User: The target is a DUF1840 domain-containing protein from Gammaproteobacteria.

Target sequence: MLVTFKTKYYSEITLFGHIATHLLNIMGHSGTVPGAFRPEELPAALQKLMIAVDDKTNMTTDTTIDDDNDDEHDVSLRSRALPVIALLQSAIDANVNVMWE

Starting nanobody: QLQLVESGGGLVQPGGSLRLSCEASGFSISLYPMGWYRQAPGKQRELVAYIYIDGRAKYADSVKGRFTISRDNAKNTVYLQMNSLRPEDTAIYYCAKLLYIGGRMSADYWGKGTPVTVSS

Predicted structure:
Amino acid sequence: MLVTFKTKYYSEITLFGHIATHLLNIMGHSGTVPGAFRPEELPAALQKLMIAVDDKTNMTTDTTIDDDNDDEHDVSLRSRALPVIALLQSAIDANVNVMWE
Amino acid sequence: QLQLVESGGGLVQPGGSLRLSCEASGFSISLYPMGWYRQAPGKQRELVAYIYIDGRAKYADSVKGRFTISRDNAKNTVYLQMNSLRPEDTAIYYCAKLLYIGGRMSADYWGKGTPVTVSS
């Protein structure tokens, strides 16, 4: 199943459904599809996502950049979250909602 | 039309304290993480502290325990309390509106800066 995140002034982001649900859970949403965040909900949702990826980048065990170590899950989370973070930031700036379906 | 105006810089002796202020206009700081950068002569600008919308703060190791960032959303103002100042804290201090790019907190918009000098 594919889930597509949309907002008025930014390119759509399509993810596999289990990835999208995971990111939505991090943001404090149940992950039901379809769904939406109103503009006033976006700052808190974005902060939760930023904390999740920022805290992982502060770990002292990062021994390599761009390779296949055992912590690849944390790098993969950041890689998949970054486009959604950019979309949320655009929506906050424009004061518009974010939806997914 | 976005503006960030820093104030409170000046000359202070080692061990002294300063409180920097940053008044924002053209946007609400309640929607964004905010931060303080500094740039010493001949060095690159570095992030020294930032604060999330809920008040959670992060600090560079060089200032942890000495500096405190805070926000007053009602006044649209961010503060940096600097205690136990050292000569190596001498820099121009910049307030910034932040965003998350490339896996790290980055400045979206900068103030003009306020100079801080720590010397005998």

What is the site like?

Advisor: It is mostly helical, with hydrophobic target residues such as M50, L82, I85 and I92 among polar ones such as Q47, D54 and D93. All structures and binding outcomes here are computed, not measured. Numbering is sequential along each chain rather than by an antibody scheme.

User: Does Y to F at position 100 make the nanobody a weaker or stronger partner?

Advisor: Stronger, by prediction, so it becomes the running best. Either ring in this CDR3 position lies against the target's M50, V53, D54, L82 and I85, with a backbone hydrogen bond to Q89. This largely greasy patch probably suits a ring with no hydroxyl to bury.

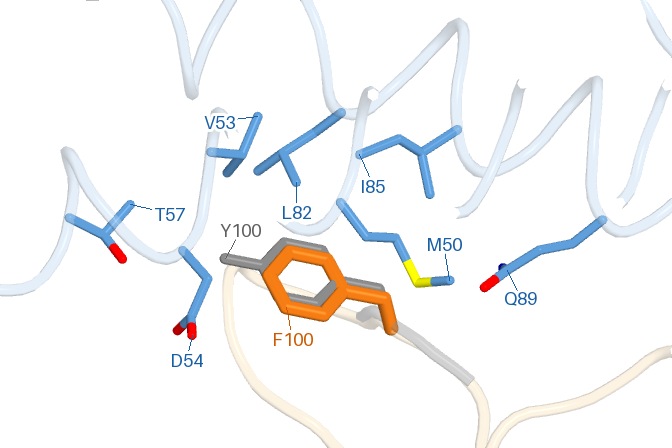
Y (gray) to F (orange) at position 100, with target residues in blue, including M50, L82 and I85. Only one of the repeated predictions is pictured each time, with dashes for its possible hydrogen bonds; only those that persist from model to model count as bonds in the text.

User: Tell me what L to I at position 31 does to affinity.

Advisor: Predicted affinity stays about level, so leucine remains. Isoleucine brings this CDR1 position into fuller contact with the target's P43 and I92, to no evident benefit.

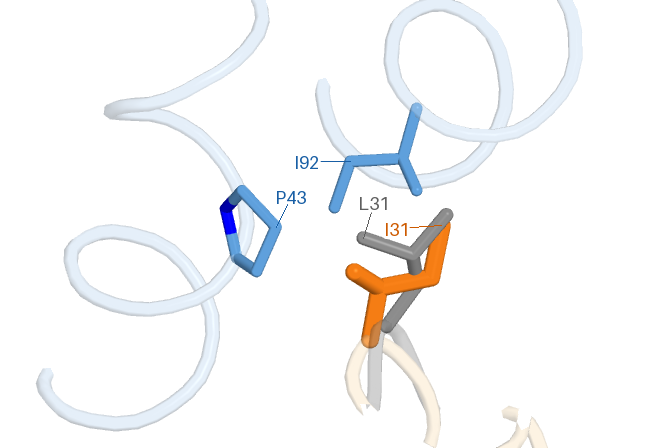
L to I at position 31, with target P43 and I92.

User: With Y to W at position 52, is binding tighter than for the running best?

Advisor: No, it is predicted to be far weaker. Tyrosine in CDR2 rests on the target's Q47 and I51, and the larger indole may not fit, though the variant has no reliable placement to confirm that.

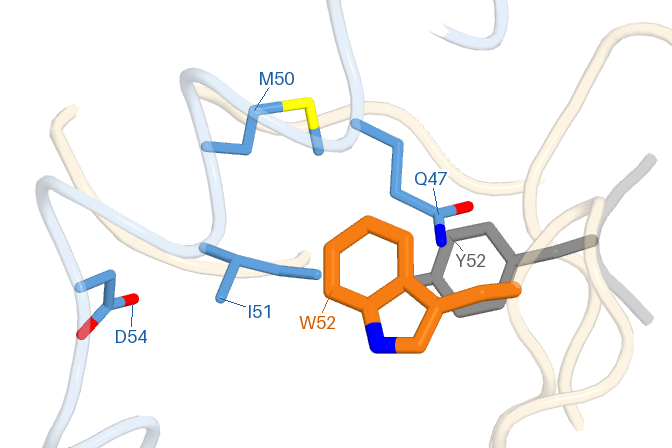
Y to W at position 52, with target Q47, M50, I51 and D54.

User: Does L to R at position 31 give a weaker or stronger partner?

Advisor: Stronger, as modelled, and it is carried forward. Leucine only grazes the target's P43 and I92. Arginine lies against both and hydrogen-bonds to N95 and the I92 backbone. Since isoleucine's extra packing gains nothing, the polar tip probably makes the difference.

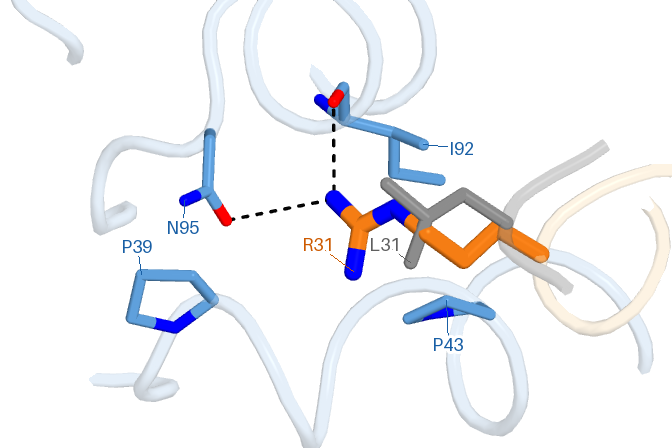
L to R at position 31, with target P39, P43, I92 and N95.

User: What do R to Q at position 56, K to R at 58 and L to K at 99 together do to affinity?

Advisor: They raise predicted affinity, and all three join the running best. Position 56 loosens its contact with target I51, position 58 loses a salt bridge to target D54, and position 99 still just brushes target Q89. These contacts don't explain the gain, and no single substitution can be credited.

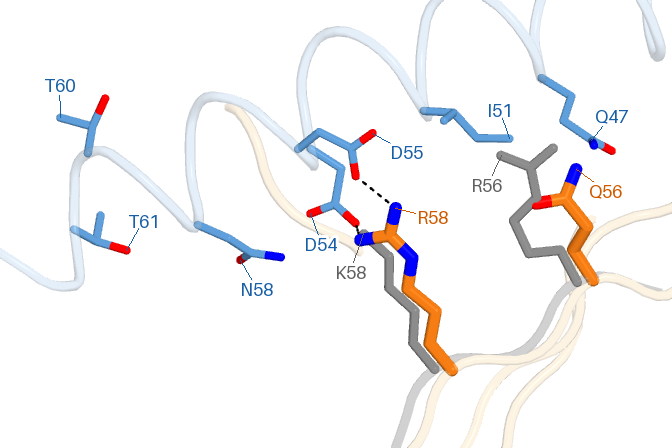
K to R at position 58 and R to Q at 56, with target residues including I51, D54 and N58.

User: Does Y to M at position 32 tighten binding?

Advisor: No, computed binding weakens. Tyrosine sits against target I92 and hydrogen-bonds to D93, while flexible methionine keeps no lasting contact. A new salt bridge from binder K99 to target D93 apparently cannot compensate.

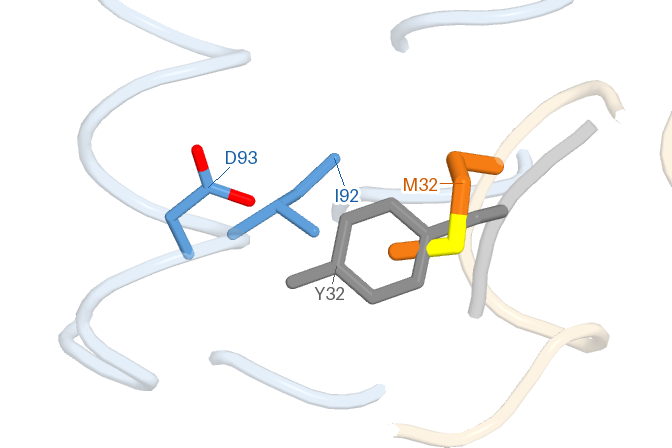
Y to M at position 32, with target I92 and D93.

User: Is the variant with G to F at position 103 weaker or stronger?

Advisor: Far weaker, by prediction. Glycine in CDR3 makes a backbone hydrogen bond with target R78. Phenylalanine instead presses against target residues including V53, L82 and I85, but the nanobody shifts and its Y50 loses a hydrogen bond to target D54. Making room for the ring seems to unseat CDR2.

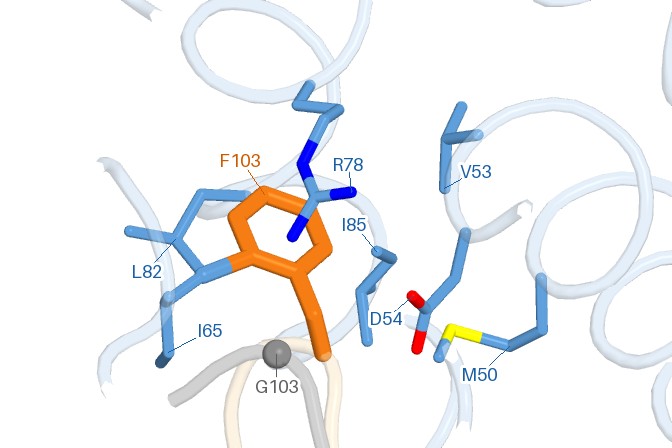
G to F at position 103, with target residues including V53, R78, L82 and I85.

User: Tell me what I to F at position 53, R to K at 58 and G to A at 103 do to affinity.

Advisor: They lower predicted affinity sharply. In the running best, I53 rests on target P43 and Q47, R58 makes only glancing contact, and G103 bonds to target R78. This round yields no trustworthy arrangement, so the cause stays open.

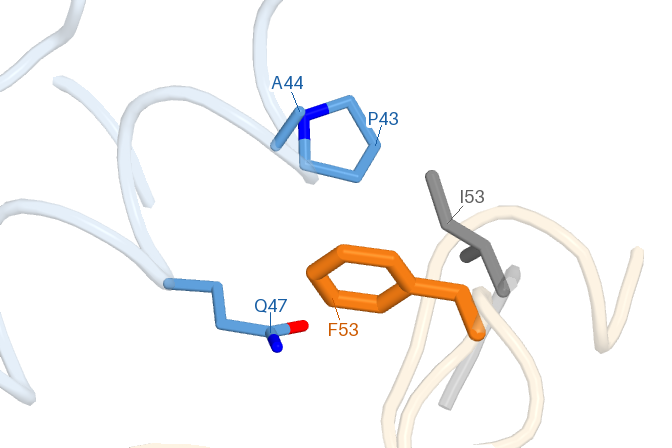
I to F at position 53, with target P43, A44 and Q47.

User: Does G to D at position 103 give tighter binding?

Advisor: No, much looser binding is expected. Aspartate trades the backbone hydrogen bond with target R78 for a salt bridge, but the nanobody moves, and its R31, Y50 and Y52 each lose a contact. Even a complementary charge seems not to repay that displacement.

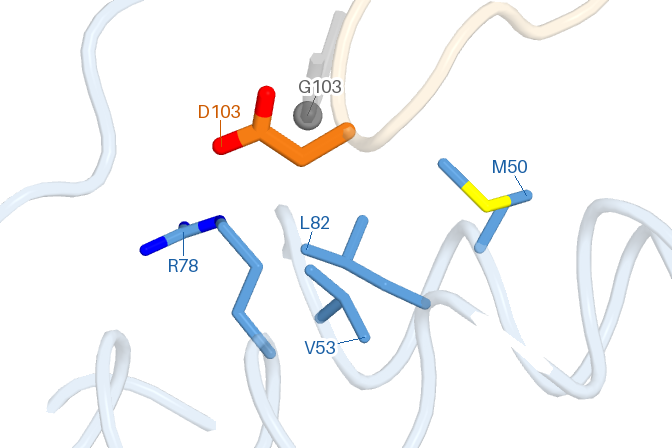
G to D at position 103, with target M50, V53, R78 and L82.

User: Is the nanobody a weaker or stronger partner with R to M at position 58?

Advisor: Neither, as modelled, so arginine stays. It skims the target's I51, D54 and N58, whereas methionine settles against target K56, M59 and T60. Those contacts appear to add little.

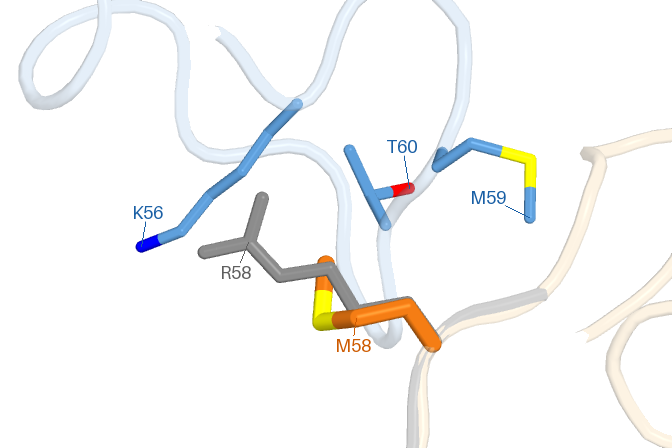
R to M at position 58, with the old binder overlaid on the new pose, and target K56, M59 and T60.

User: What does D to Q at the binder's position 54 do to affinity?

Advisor: It lowers computed affinity. Packing and a backbone hydrogen bond with target Q47 survive, but the side-chain hydrogen bond goes. The shorter aspartate probably places its oxygen better.

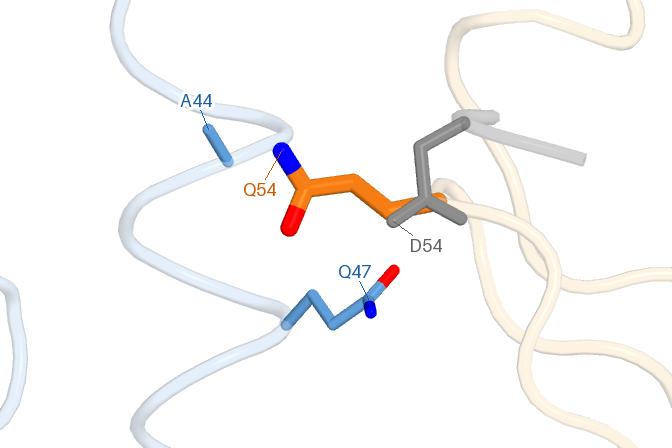
D to Q at position 54, with target A44 and Q47.

User: Do R to Y at position 31, Y to K at 50 and M to L at 105 tighten binding?

Advisor: No, predicted binding is far weaker. Beforehand, R31 bonds to the target's I92 backbone and Y50 to target D54, while M105 hardly reaches target M50. Losing those bonds could matter, but the new complex is too uncertain to tell.

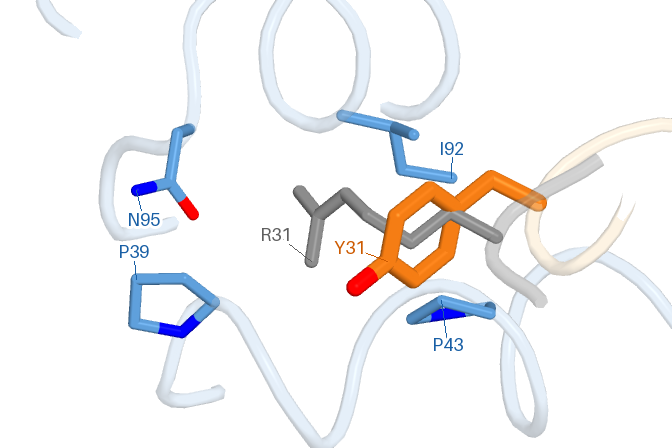
R to Y at position 31, with target P39, P43, I92 and N95.

User: Is it weaker or stronger with S to T at position 28, Y to F at 52 and G to F at 103?

Advisor: Much weaker, by computation. Position 28 has no stable contact either way, and position 52 keeps target Q47 but loses M50 and I51. F103 gives up the backbone bond to target R78 and the nanobody shifts, as with that substitution alone, which may suffice to explain this round.

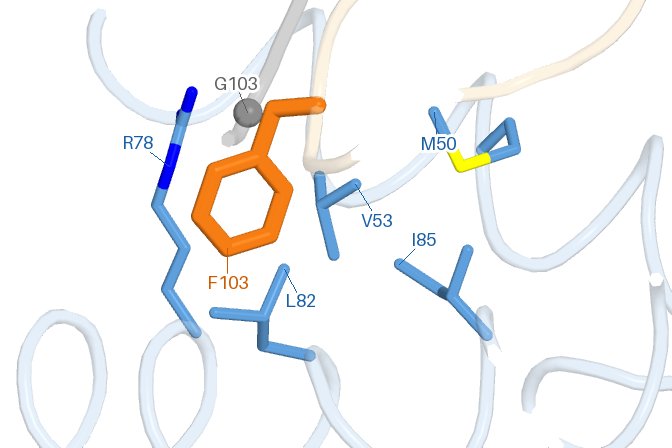
G to F at position 103, with target M50, V53, R78, L82 and I85.

User: Tell me what Y to L at position 32 does to affinity.

Advisor: It lowers predicted affinity. Leucine scarcely meets target I92 and D93 and cannot make tyrosine's hydrogen bond. As with methionine, hydrophobicity alone seems insufficient here.

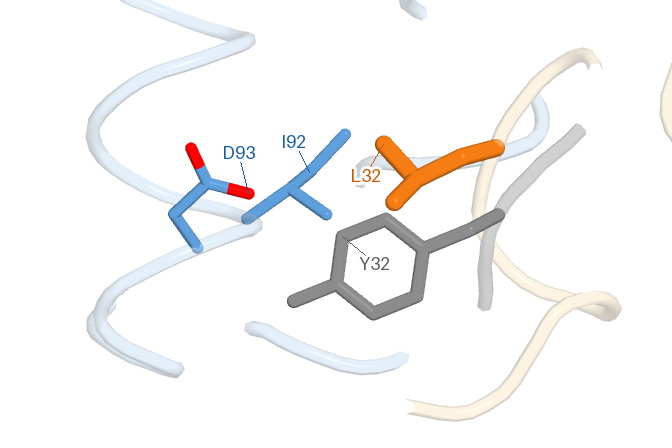
Y to L at position 32, with target I92 and D93.

User: Is binding tighter with R to S at position 31, F to T at 100 and G to M at 103?

Advisor: No, it is modelled as far looser. Serine loses the bond to target I92. Threonine adds a hydrogen bond to target Q89 but retains only M50 of the hydrophobic patch. Methionine replaces the backbone bond to target R78 with packing, and the nanobody shifts. Any of these could contribute.

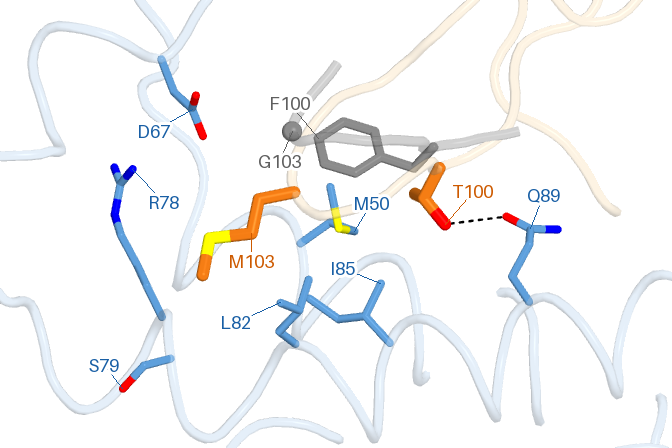
F to T at position 100 and G to M at 103, with target residues including M50, R78 and Q89.

User: Do Y to F at position 52, I to A at 53 and K to W at 99 make a weaker or stronger partner?

Advisor: A far weaker one is predicted. F52 keeps tyrosine's packing, and W99 gains contacts with target L46, Q89, I92 and D93. A53, however, loses target P43 and the backbone bond to Q47, a plausible cost that this round doesn't isolate.

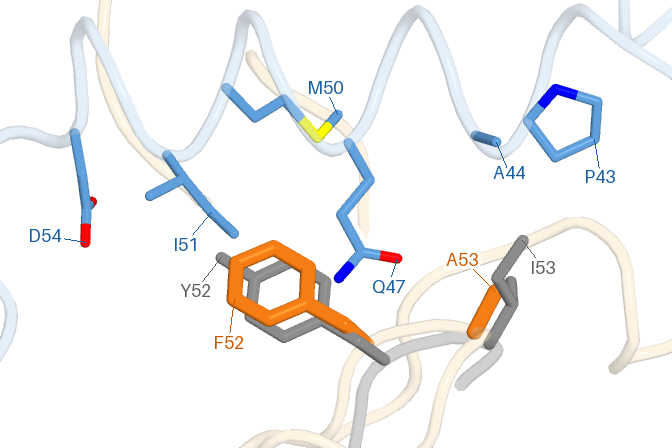
Y to F at position 52 and I to A at 53, with target residues including P43, Q47 and I51.

User: What do D to N at position 54, Q to Y at 56 and G to R at 103 do to affinity?

Advisor: They lower expected affinity. Y56 leans on target I51, and R103 keeps the backbone bond to target R78 while reaching L82. But N54 lets go of target Q47, and binder F100 loses its bond to target Q89. These losses may outweigh the added packing.

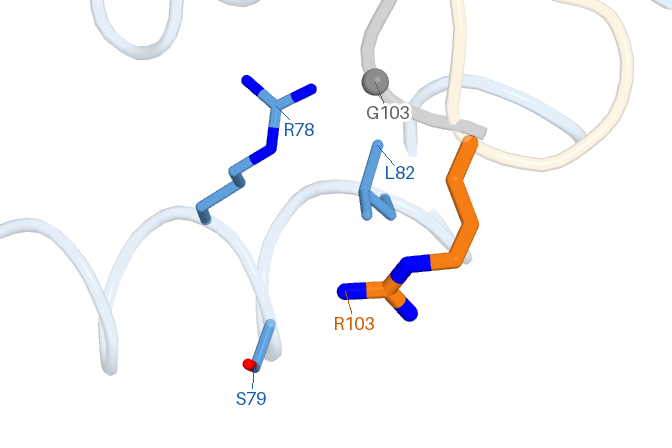
G to R at position 103, with target R78, S79 and L82.

User: Which design is best overall?

Advisor: The one with L to R at position 31, R to Q at 56, K to R at 58, L to K at 99 and Y to F at 100. It is predicted to bind far better than the start, with a confidently modelled interface.

Its sequence: QLQLVESGGGLVQPGGSLRLSCEASGFSISRYPMGWYRQAPGKQRELVAYIYIDGQARYADSVKGRFTISRDNAKNTVYLQMNSLRPEDTAIYYCAKLKFIGGRMSADYWGKGTPVTVSS

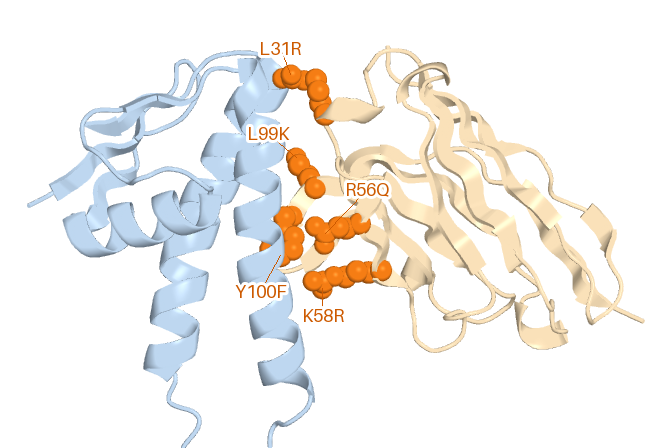
The final complex, with the target pale blue, the binder pale orange and side chains changed from the start as orange spheres.

User: What does this target want from a binder?

Advisor: The predictions favor phenylalanine at 100 on the target's hydrophobic patch around M50, L82 and I85. Near target I92 and D93, they favor side chains that both pack and hydrogen-bond: arginine at 31 and tyrosine at 32. In CDR2, they support keeping Y50, Y52, I53 and D54 along the target helix bearing Q47, while position 58 tolerates methionine. Glycine is preferred at 103, beside target R78.

They argue against phenylalanine or aspartate at 103, tryptophan at 52, methionine or leucine at 32, and glutamine at 54. New contacts appear to be a poor trade when they displace the nanobody or cost its established hydrogen bonds.